Side-chain substitutions in a minibinder for an AraC effector-binding domain

The target was an AraC effector-binding domain-containing protein from Kandleria, possibly represented here by only one of its domains. Its site combined helical surfaces with neighbouring strands and loops, and presented aromatic, polar and acidic side chains. The binder was a 66-residue minibinder with two helices. All structures and binding effects described here were predicted by computation, not measured in a laboratory.

Target sequence: MDYQVKNHQHFHLIGIRIDINVDLAFKEIPQFWNDFNKKMNSDPTFKEYVLHNEIGTYGVTINDEENMNLIHYYIAGIKKSDFLYEGIEELHLEDSLWAHFPTKGSYPACLQTLNYKIYSEWFPHSDYTFHYDASIEYLPYGNRQKDDYQCELWIPVIKKN

Starting binder sequence: MSDEELKELIEELAELLDELAKLLKEIDEEDGSEEEKKRRKRPLMPAIKNIRFSLGFFRQMYEEQQ

A model of the two together, with the target as the first chain:
């Protein structure tokens, strides 16, 4: 499993959010993307804002460590605009080391195959533990349905002693 | 991914989830402070959540291929 650990200062992200039960996320997150894409394609002013801020290149999961059933999911981008469009929220992610796991394949299957192996195989044998229970799907613009699509999963980590 | 590969993957993930659930129970049943038990369980929680997510995803993929 290929990975690289990088230091990132604070992320200032903007996007849209949905709050989901973990057991329903497998179907509700794809529907959330579909609704986002429909709005972007039907509203030219919203689309311009989305493309300027590259909203959709960051799929962010925040888990509550005390509520095992709750996920906060964001379709996001790094903030470039000086203003917030109607319905757009801010998300701040603290300074951290991040483990970057590149992969190739059709989204979202390529990241799901990677994701469970990170927690079941990589973390147990690594010099790292997670910093806080979150992850970033880094999804460059492009044709995400192609077998050669390249994307990444990023996880905030702390090095073990 | 073939139906057989998906079925095997789903079975492996379900077994891993069961093993992690048993480990959580074992930690709770051991002697020690609640703080120590919480610390030992912490790395298992995101693993469990991610397997739950992946099971839903791959089961739906399997059903759609039928």
């Amino acid at each position: 499993m290929d990975y690289q650990v990088k230091n990132h200062q604070h992320f200032h992200l903007i996007g849209i959010r949905i709050d989901i039960n973990v057991d329903l996320a497998f179907k509700e997150i794809p529907q959330f993307w579909n609704d986002f894409n429909k709005k972007m394609n039907s509203d030219p002013t919203f689309k311009e804002y989305v493309l300027h801020n590259e909203i959709g290149t960051y799929g962010v999961t925040i888990n509550d460590e005390e509520n095992m059933n709750l996920i906060h999911y964001y379709i996001a981008g790094i903030k470039k605009s000086d203003f917030l469009y109607e319905g757009i929220e801010e998300l701040h992610l603290e300074d951290s080391l991040w483990a970057h796991f590149p992969t190739k394949g059709s989204y979202p299957a390529c990241l799901q195959t990677l994701n469970y192996k990170i927690y079941s195989e990589w973390f147990p044998h690594s010099d790292y533990t997670f910093h806080y229970d979150a992850s970033i799907e880094y999804l460059p613009y492009g044709n995400r349905q192609k077998d050669d699509y390249q994307c990444e999963l990023w996880i905030p980590v702390i090095k073990k002693n | 991914m073939s139906d057989e590969e998906l079925k095997e993957l789903i079975e492996e993930l379900a077994e891993l989830l069961d093993e992690l659930a048993k480990l959580l129970k074992e930690i709770d049943e051991e002697d020690g402070s609640e703080e120590e038990k919480k610390r030992r369980k912490r790395p298992l929680m995101p693993a469990i959540k991610n397997i739950r997510f992946s099971l839903g995803f791959f089961r739906q993929m399997y059903e759609e291929q039928q």

At the start, L9 and L13 of the binder's first helix rested against target Y116. The second helix supplied the remaining contacts, running from R42, beside target F130 and H131, to Q60, beside target F26. Each round altered the working design, meaning the best binder so far, and was judged against it.

In round 1, when F57N was introduced, the predicted verdict for binding was impairment. Binder F57 had lain against target P108, A109 and Q112. The asparagine hydrogen-bonded to Q112 and touched target F26 but left the other two, while binder F53 lost its contacts with F26 and Q112. A hydrogen bond apparently could not replace the ring's broad nonpolar surface.

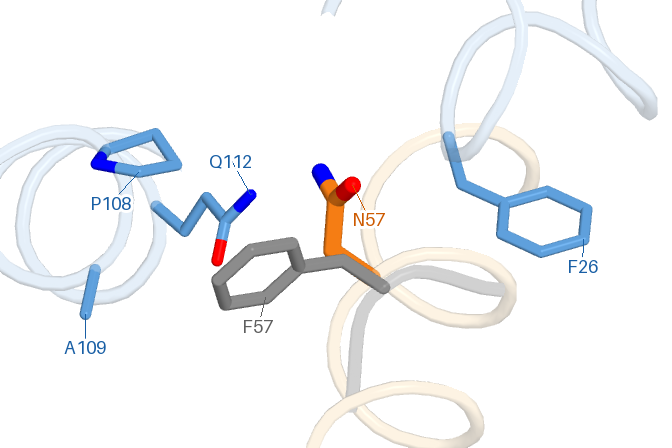
F57N is shown with target F26, P108, A109 and Q112, with the old side chain gray, the new one orange and target residues blue. These views use one predicted model apiece and draw its polar contacts as dashes; some don't hold up in repeat predictions, and the text doesn't count them.

Round 2 combined L9A, R42Q and F57Y, and predicted binding deteriorated. Binder A9 still reached target Y116, but Y57 retained only target Q112. Binder R42 had rested against target F130 and hydrogen-bonded to the backbone of H131, whereas the shorter, uncharged glutamine found no lasting partner. That loss was a plausible cause, although this round could not separate the substitutions.

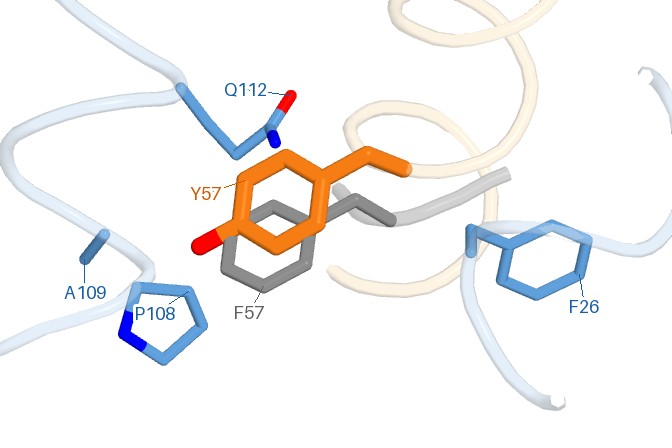
F57Y is shown with target F26, P108, A109 and Q112.

In round 3, the computed effect of N50M on binding was a reduction. Methionine preserved the asparagine's contacts with target N115 and Y119 but gave up its hydrogen bond to N115, and binder I48 and F58 also lost contacts. The position seemed to suit a small polar amide better than a longer nonpolar chain.

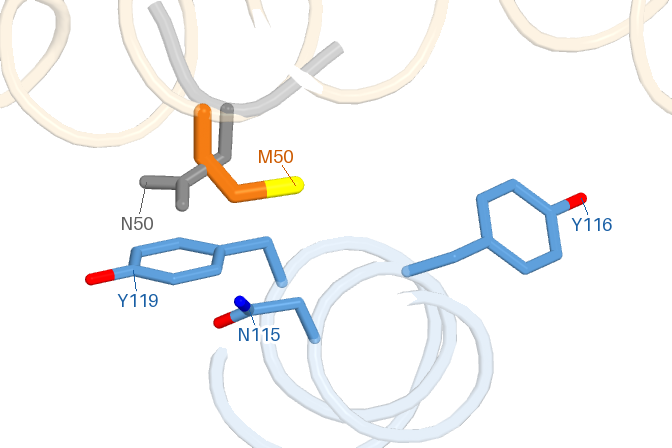
N50M is shown with target N115, Y116 and Y119.

With E12D, M45R and P46I in round 4, the binder was expected to hold the target more avidly, and all three were carried forward. Binder position 12 made no lasting contact before or after. R45 kept the methionine's contact with target M68 and added a hydrogen bond to the backbone of target E65. I46 stayed against target F130 while exchanging target Y119 for D133. Removing a proline can also regularize a helix, but no substitution could be credited individually.

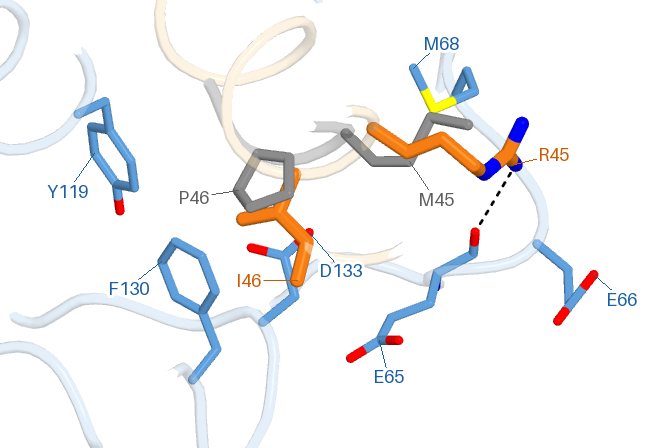
P46I and M45R are shown with target E65, E66, M68, Y119, F130 and D133.

In round 5, K49R was predicted to bind about as well as the new working design, which was retained. Binder K49 had touched target N63 and M68, hydrogen-bonding to N63 and the backbone of N67 and L70. Arginine lost those bonds but kept both contacts, reached target V22 and formed a salt bridge with target D133. Either long, positive side chain appeared able to find polar partners here.

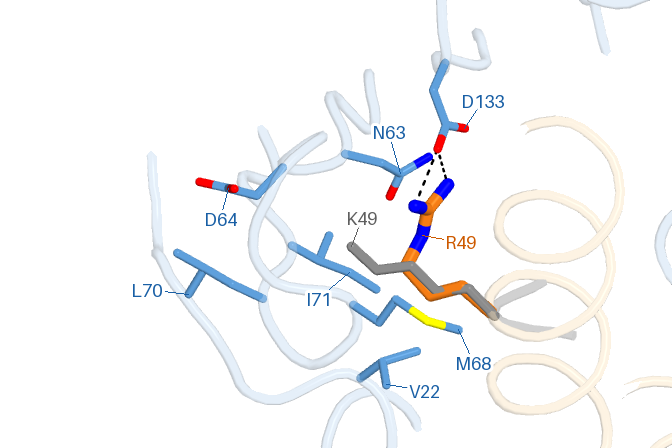
K49R is shown with target V22, N63, D64, M68, L70, I71 and D133.

Once R42Y, N50V and F53L were introduced in round 6, the modelled interaction weakened. In the working design, binder R42 formed a salt bridge with target E65 and hydrogen bonds to the backbone of F130 and H131; tyrosine merely leaned on F130. V50 touched target N115 and Y119, but the backbone hydrogen bond from position 50 to N115 disappeared. L53 only grazed the target, where phenylalanine had met A25, I29 and Q112. Any of these losses might have contributed.

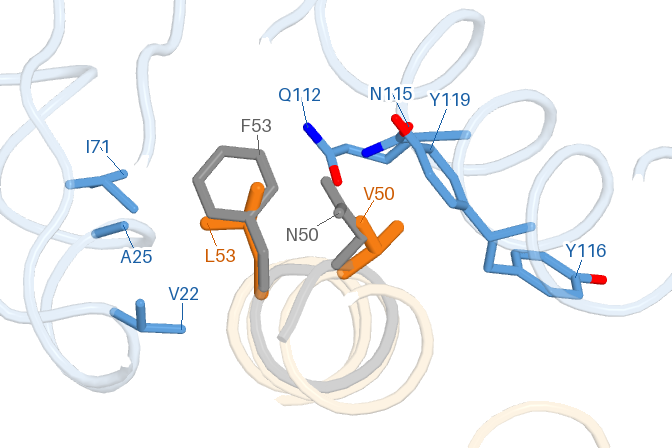
F53L and N50V are shown with target V22, A25, I71, Q112, N115, Y116 and Y119.

When K49V was introduced in round 7, the computed verdict was severe impairment. Valine fitted against target V22, N63 and I71 but made none of the lysine's hydrogen bonds, and binder R42 and R45 each lost a bond to the target backbone. Nonpolar contact was apparently a poor exchange for a charged group that could reach the target's polar atoms.

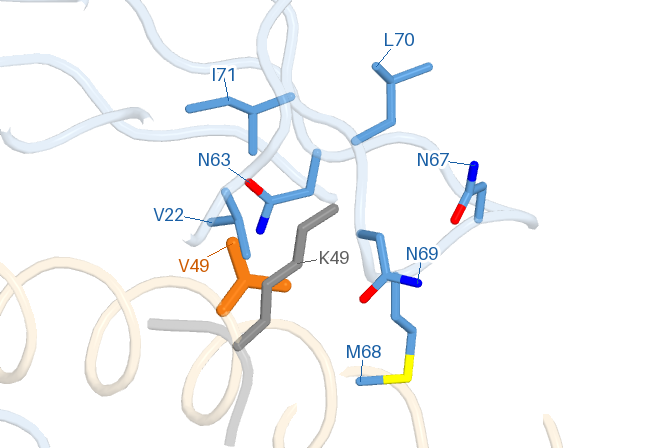
K49V is shown with target V22, N63, N67, M68, N69, L70 and I71.

Round 8 tested R42Q alone, and predicted binding declined. The salt bridge with target E65 and the hydrogen bonds to the backbone of target F130 and H131 vanished, leaving glutamine without a regular partner. This isolated the cost of the substitution and suggested that arginine's reach and charged, hydrogen-donating tip mattered.

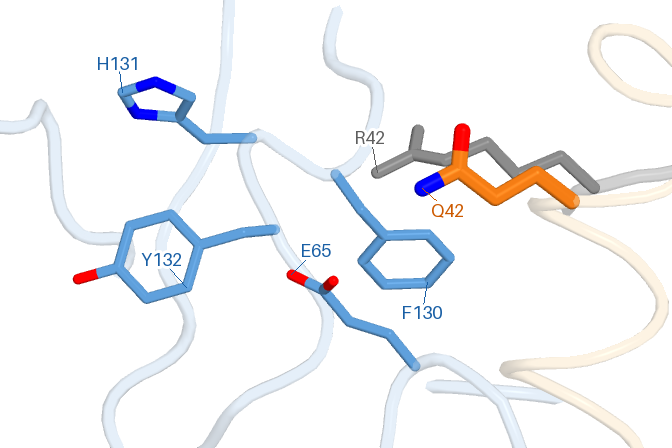
R42Q is shown with target E65, F130, H131 and Y132.

In round 9, the joint effect of R42K, K49Y and F57Y was a reduction in computed binding. Of the arginine's interactions, binder K42 kept only the bond to the backbone of target H131. Y49 still hydrogen-bonded to target N63 but lost the bonds to the N67 and L70 backbone, and Y57 exchanged target P108 for A109. The thinner polar network was a likely explanation, though the blame could not be apportioned.

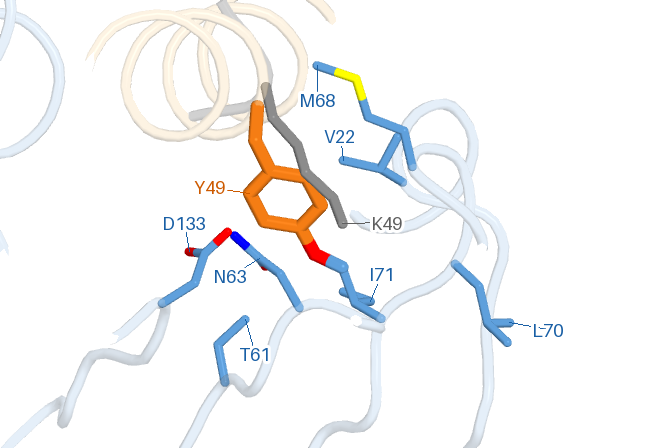
K49Y is shown with target V22, T61, N63, M68, L70, I71 and D133.

With L16D, R42I and K49F in round 10, the binder was expected to hold the target far less avidly. Binder position 16 lost its contact with target S120, and I42 only brushed target D133. F49 lay among target V22, T61, N63 and I71 without hydrogen bonding. Binder R45 gained a salt bridge with D133, which seemingly could not offset the removal of two positive side chains and a leucine.

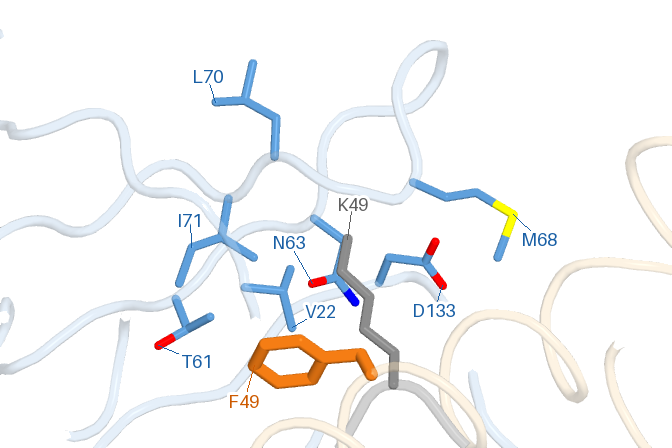
K49F is shown with target V22, T61, N63, M68, L70, I71 and D133.

In round 11, F57Y alone was predicted to bind much like the working design and was not adopted. Tyrosine kept the ring's contacts with target P108 and Q112, added A109 and hydrogen-bonded to its backbone, to no evident advantage. Either aromatic ring seemed adequate, which pointed to the accompanying substitutions as the likelier liabilities in rounds 2 and 9.

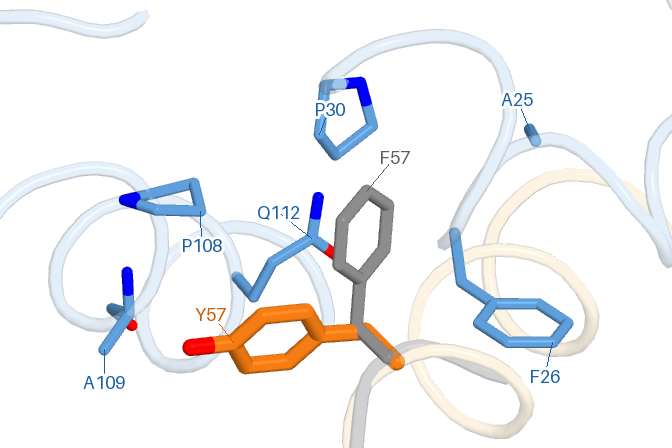
F57Y is shown with target A25, F26, P30, P108, A109 and Q112.

Once R42W, I46L and F58I were introduced in round 12, the predicted interaction weakened. Binder W42 settled against target F130 and Y132 but formed none of the arginine's polar bonds. L46 touched the same residues as isoleucine, while I58 kept target Y116 and lost Q112. The result was consistent with a preference for arginine at binder position 42, although the other substitutions may have contributed.

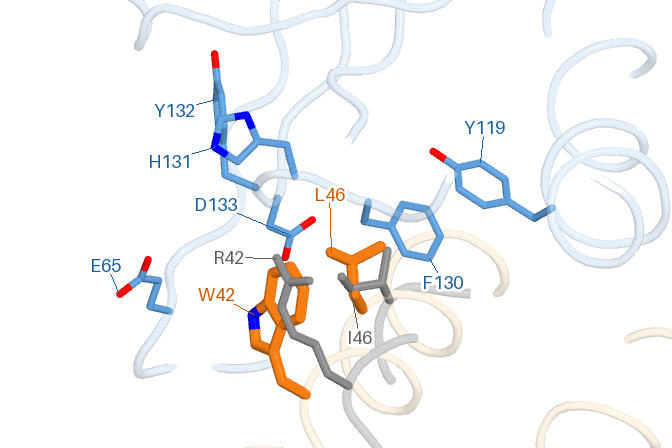
R42W and I46L are shown with target E65, Y119, F130, H131, Y132 and D133.

When K38E, S54V and F57T were introduced in round 13, the modelled verdict for binding was impairment. Reversing the charge at binder position 38 removed a salt bridge with target E66. V54 traded the serine's hydrogen bonds to target Q112 and N115 for contact with N115 and Y116, and T57 no longer reached target P108. Each substitution thus gave something up, and none was tested alone.

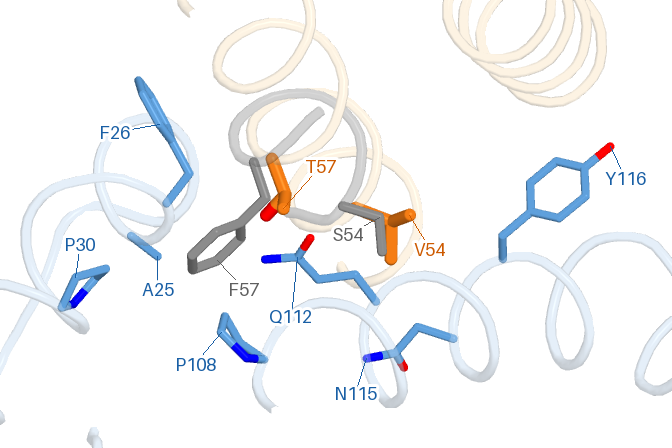
F57T and S54V are shown with target A25, F26, P30, P108, Q112, N115 and Y116.

Round 14 tested F53L alone; predicted binding remained about the same, and the working design stood. Leucine touched target V22 in place of A25, I29 and Q112, and binder K49 lost its hydrogen bond to target N63. The contacts did not explain this tolerance, but the result made R42Y or N50V the likelier cause in round 6.

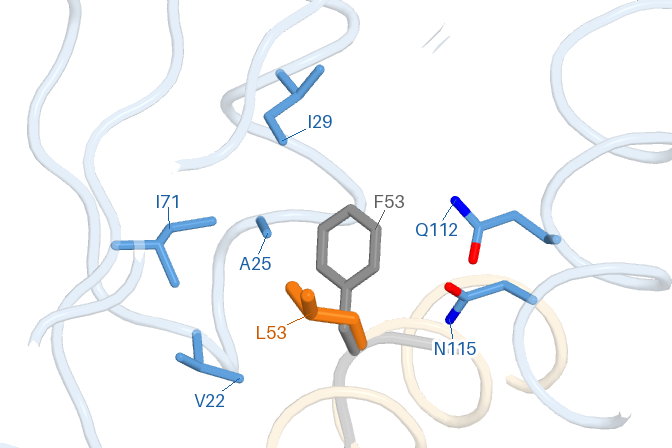
F53L is shown with target V22, A25, I29, I71, Q112 and N115.

In round 15, the combined effect of L16A, K49L and Q60F was a large reduction in predicted binding. Binder A16 no longer reached target S120, while F60 touched target F26 as glutamine had. L49 contacted target V22, N63 and M68 without the lysine's hydrogen bonds. This resembled K49V, although shortening L16 may have added to the cost.

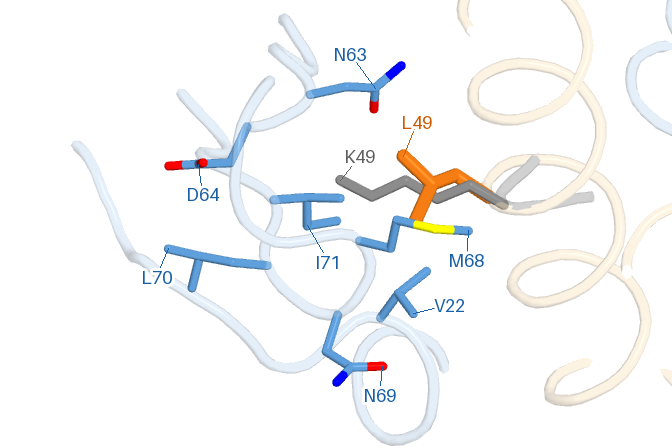
K49L is shown with target V22, N63, D64, M68, N69, L70 and I71.

With G56Q in round 16, the binder was expected to hold the target more avidly, and the substitution was kept. Glycine had scarcely reached target F26, whereas glutamine lay against that ring and hydrogen-bonded to the backbone of target D23. Binder D12 and L16 gained contact with target Y116, while R45 and I48 lost target M68. The new side chain probably filled unused space, and may also have steadied the helix.

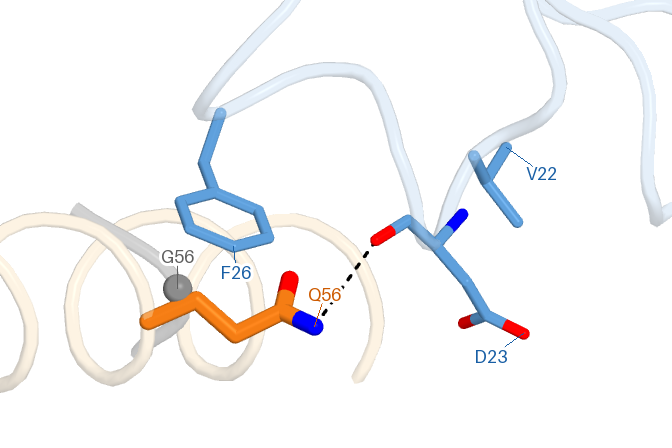
G56Q is shown with target V22, D23 and F26.

This design was the best overall. It carried E12D, M45R, P46I and G56Q, had a confidently modelled interface, and was predicted to bind far better than the starting binder.

Final binder sequence: MSDEELKELIEDLAELLDELAKLLKEIDEEDGSEEEKKRRKRPLRIAIKNIRFSLQFFRQMYEEQQ

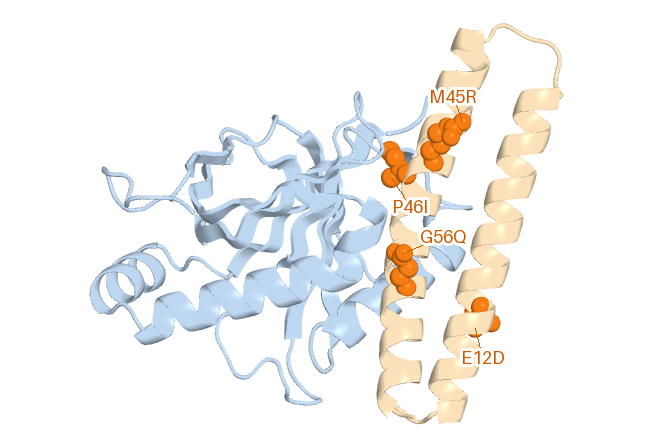
The final complex is shown with the target pale blue, the binder pale orange and side chains that differ from the start as orange spheres.

The predictions favored a binder whose second helix combined positive anchors with well-placed polar and aromatic groups. Position 42 favored arginine, bonding to the backbone of target F130 and H131. Position 49 favored lysine or arginine, near target N63 and D133. Asparagine suited position 50, beside target N115 and Y119, and glutamine suited position 56, beside target D23 and F26. Position 57 favored phenylalanine or tyrosine against target P108, A109 and Q112, while position 53 accepted phenylalanine or leucine. Support for D12, R45 and I46, and for retaining L16 and S54, came only from combined substitutions.

The predictions argued most strongly against a nonpolar residue at binder position 49, which was present in every large loss. They also disfavored replacing R42, making position 50 nonpolar, or exchanging the ring at position 57 for a small polar side chain.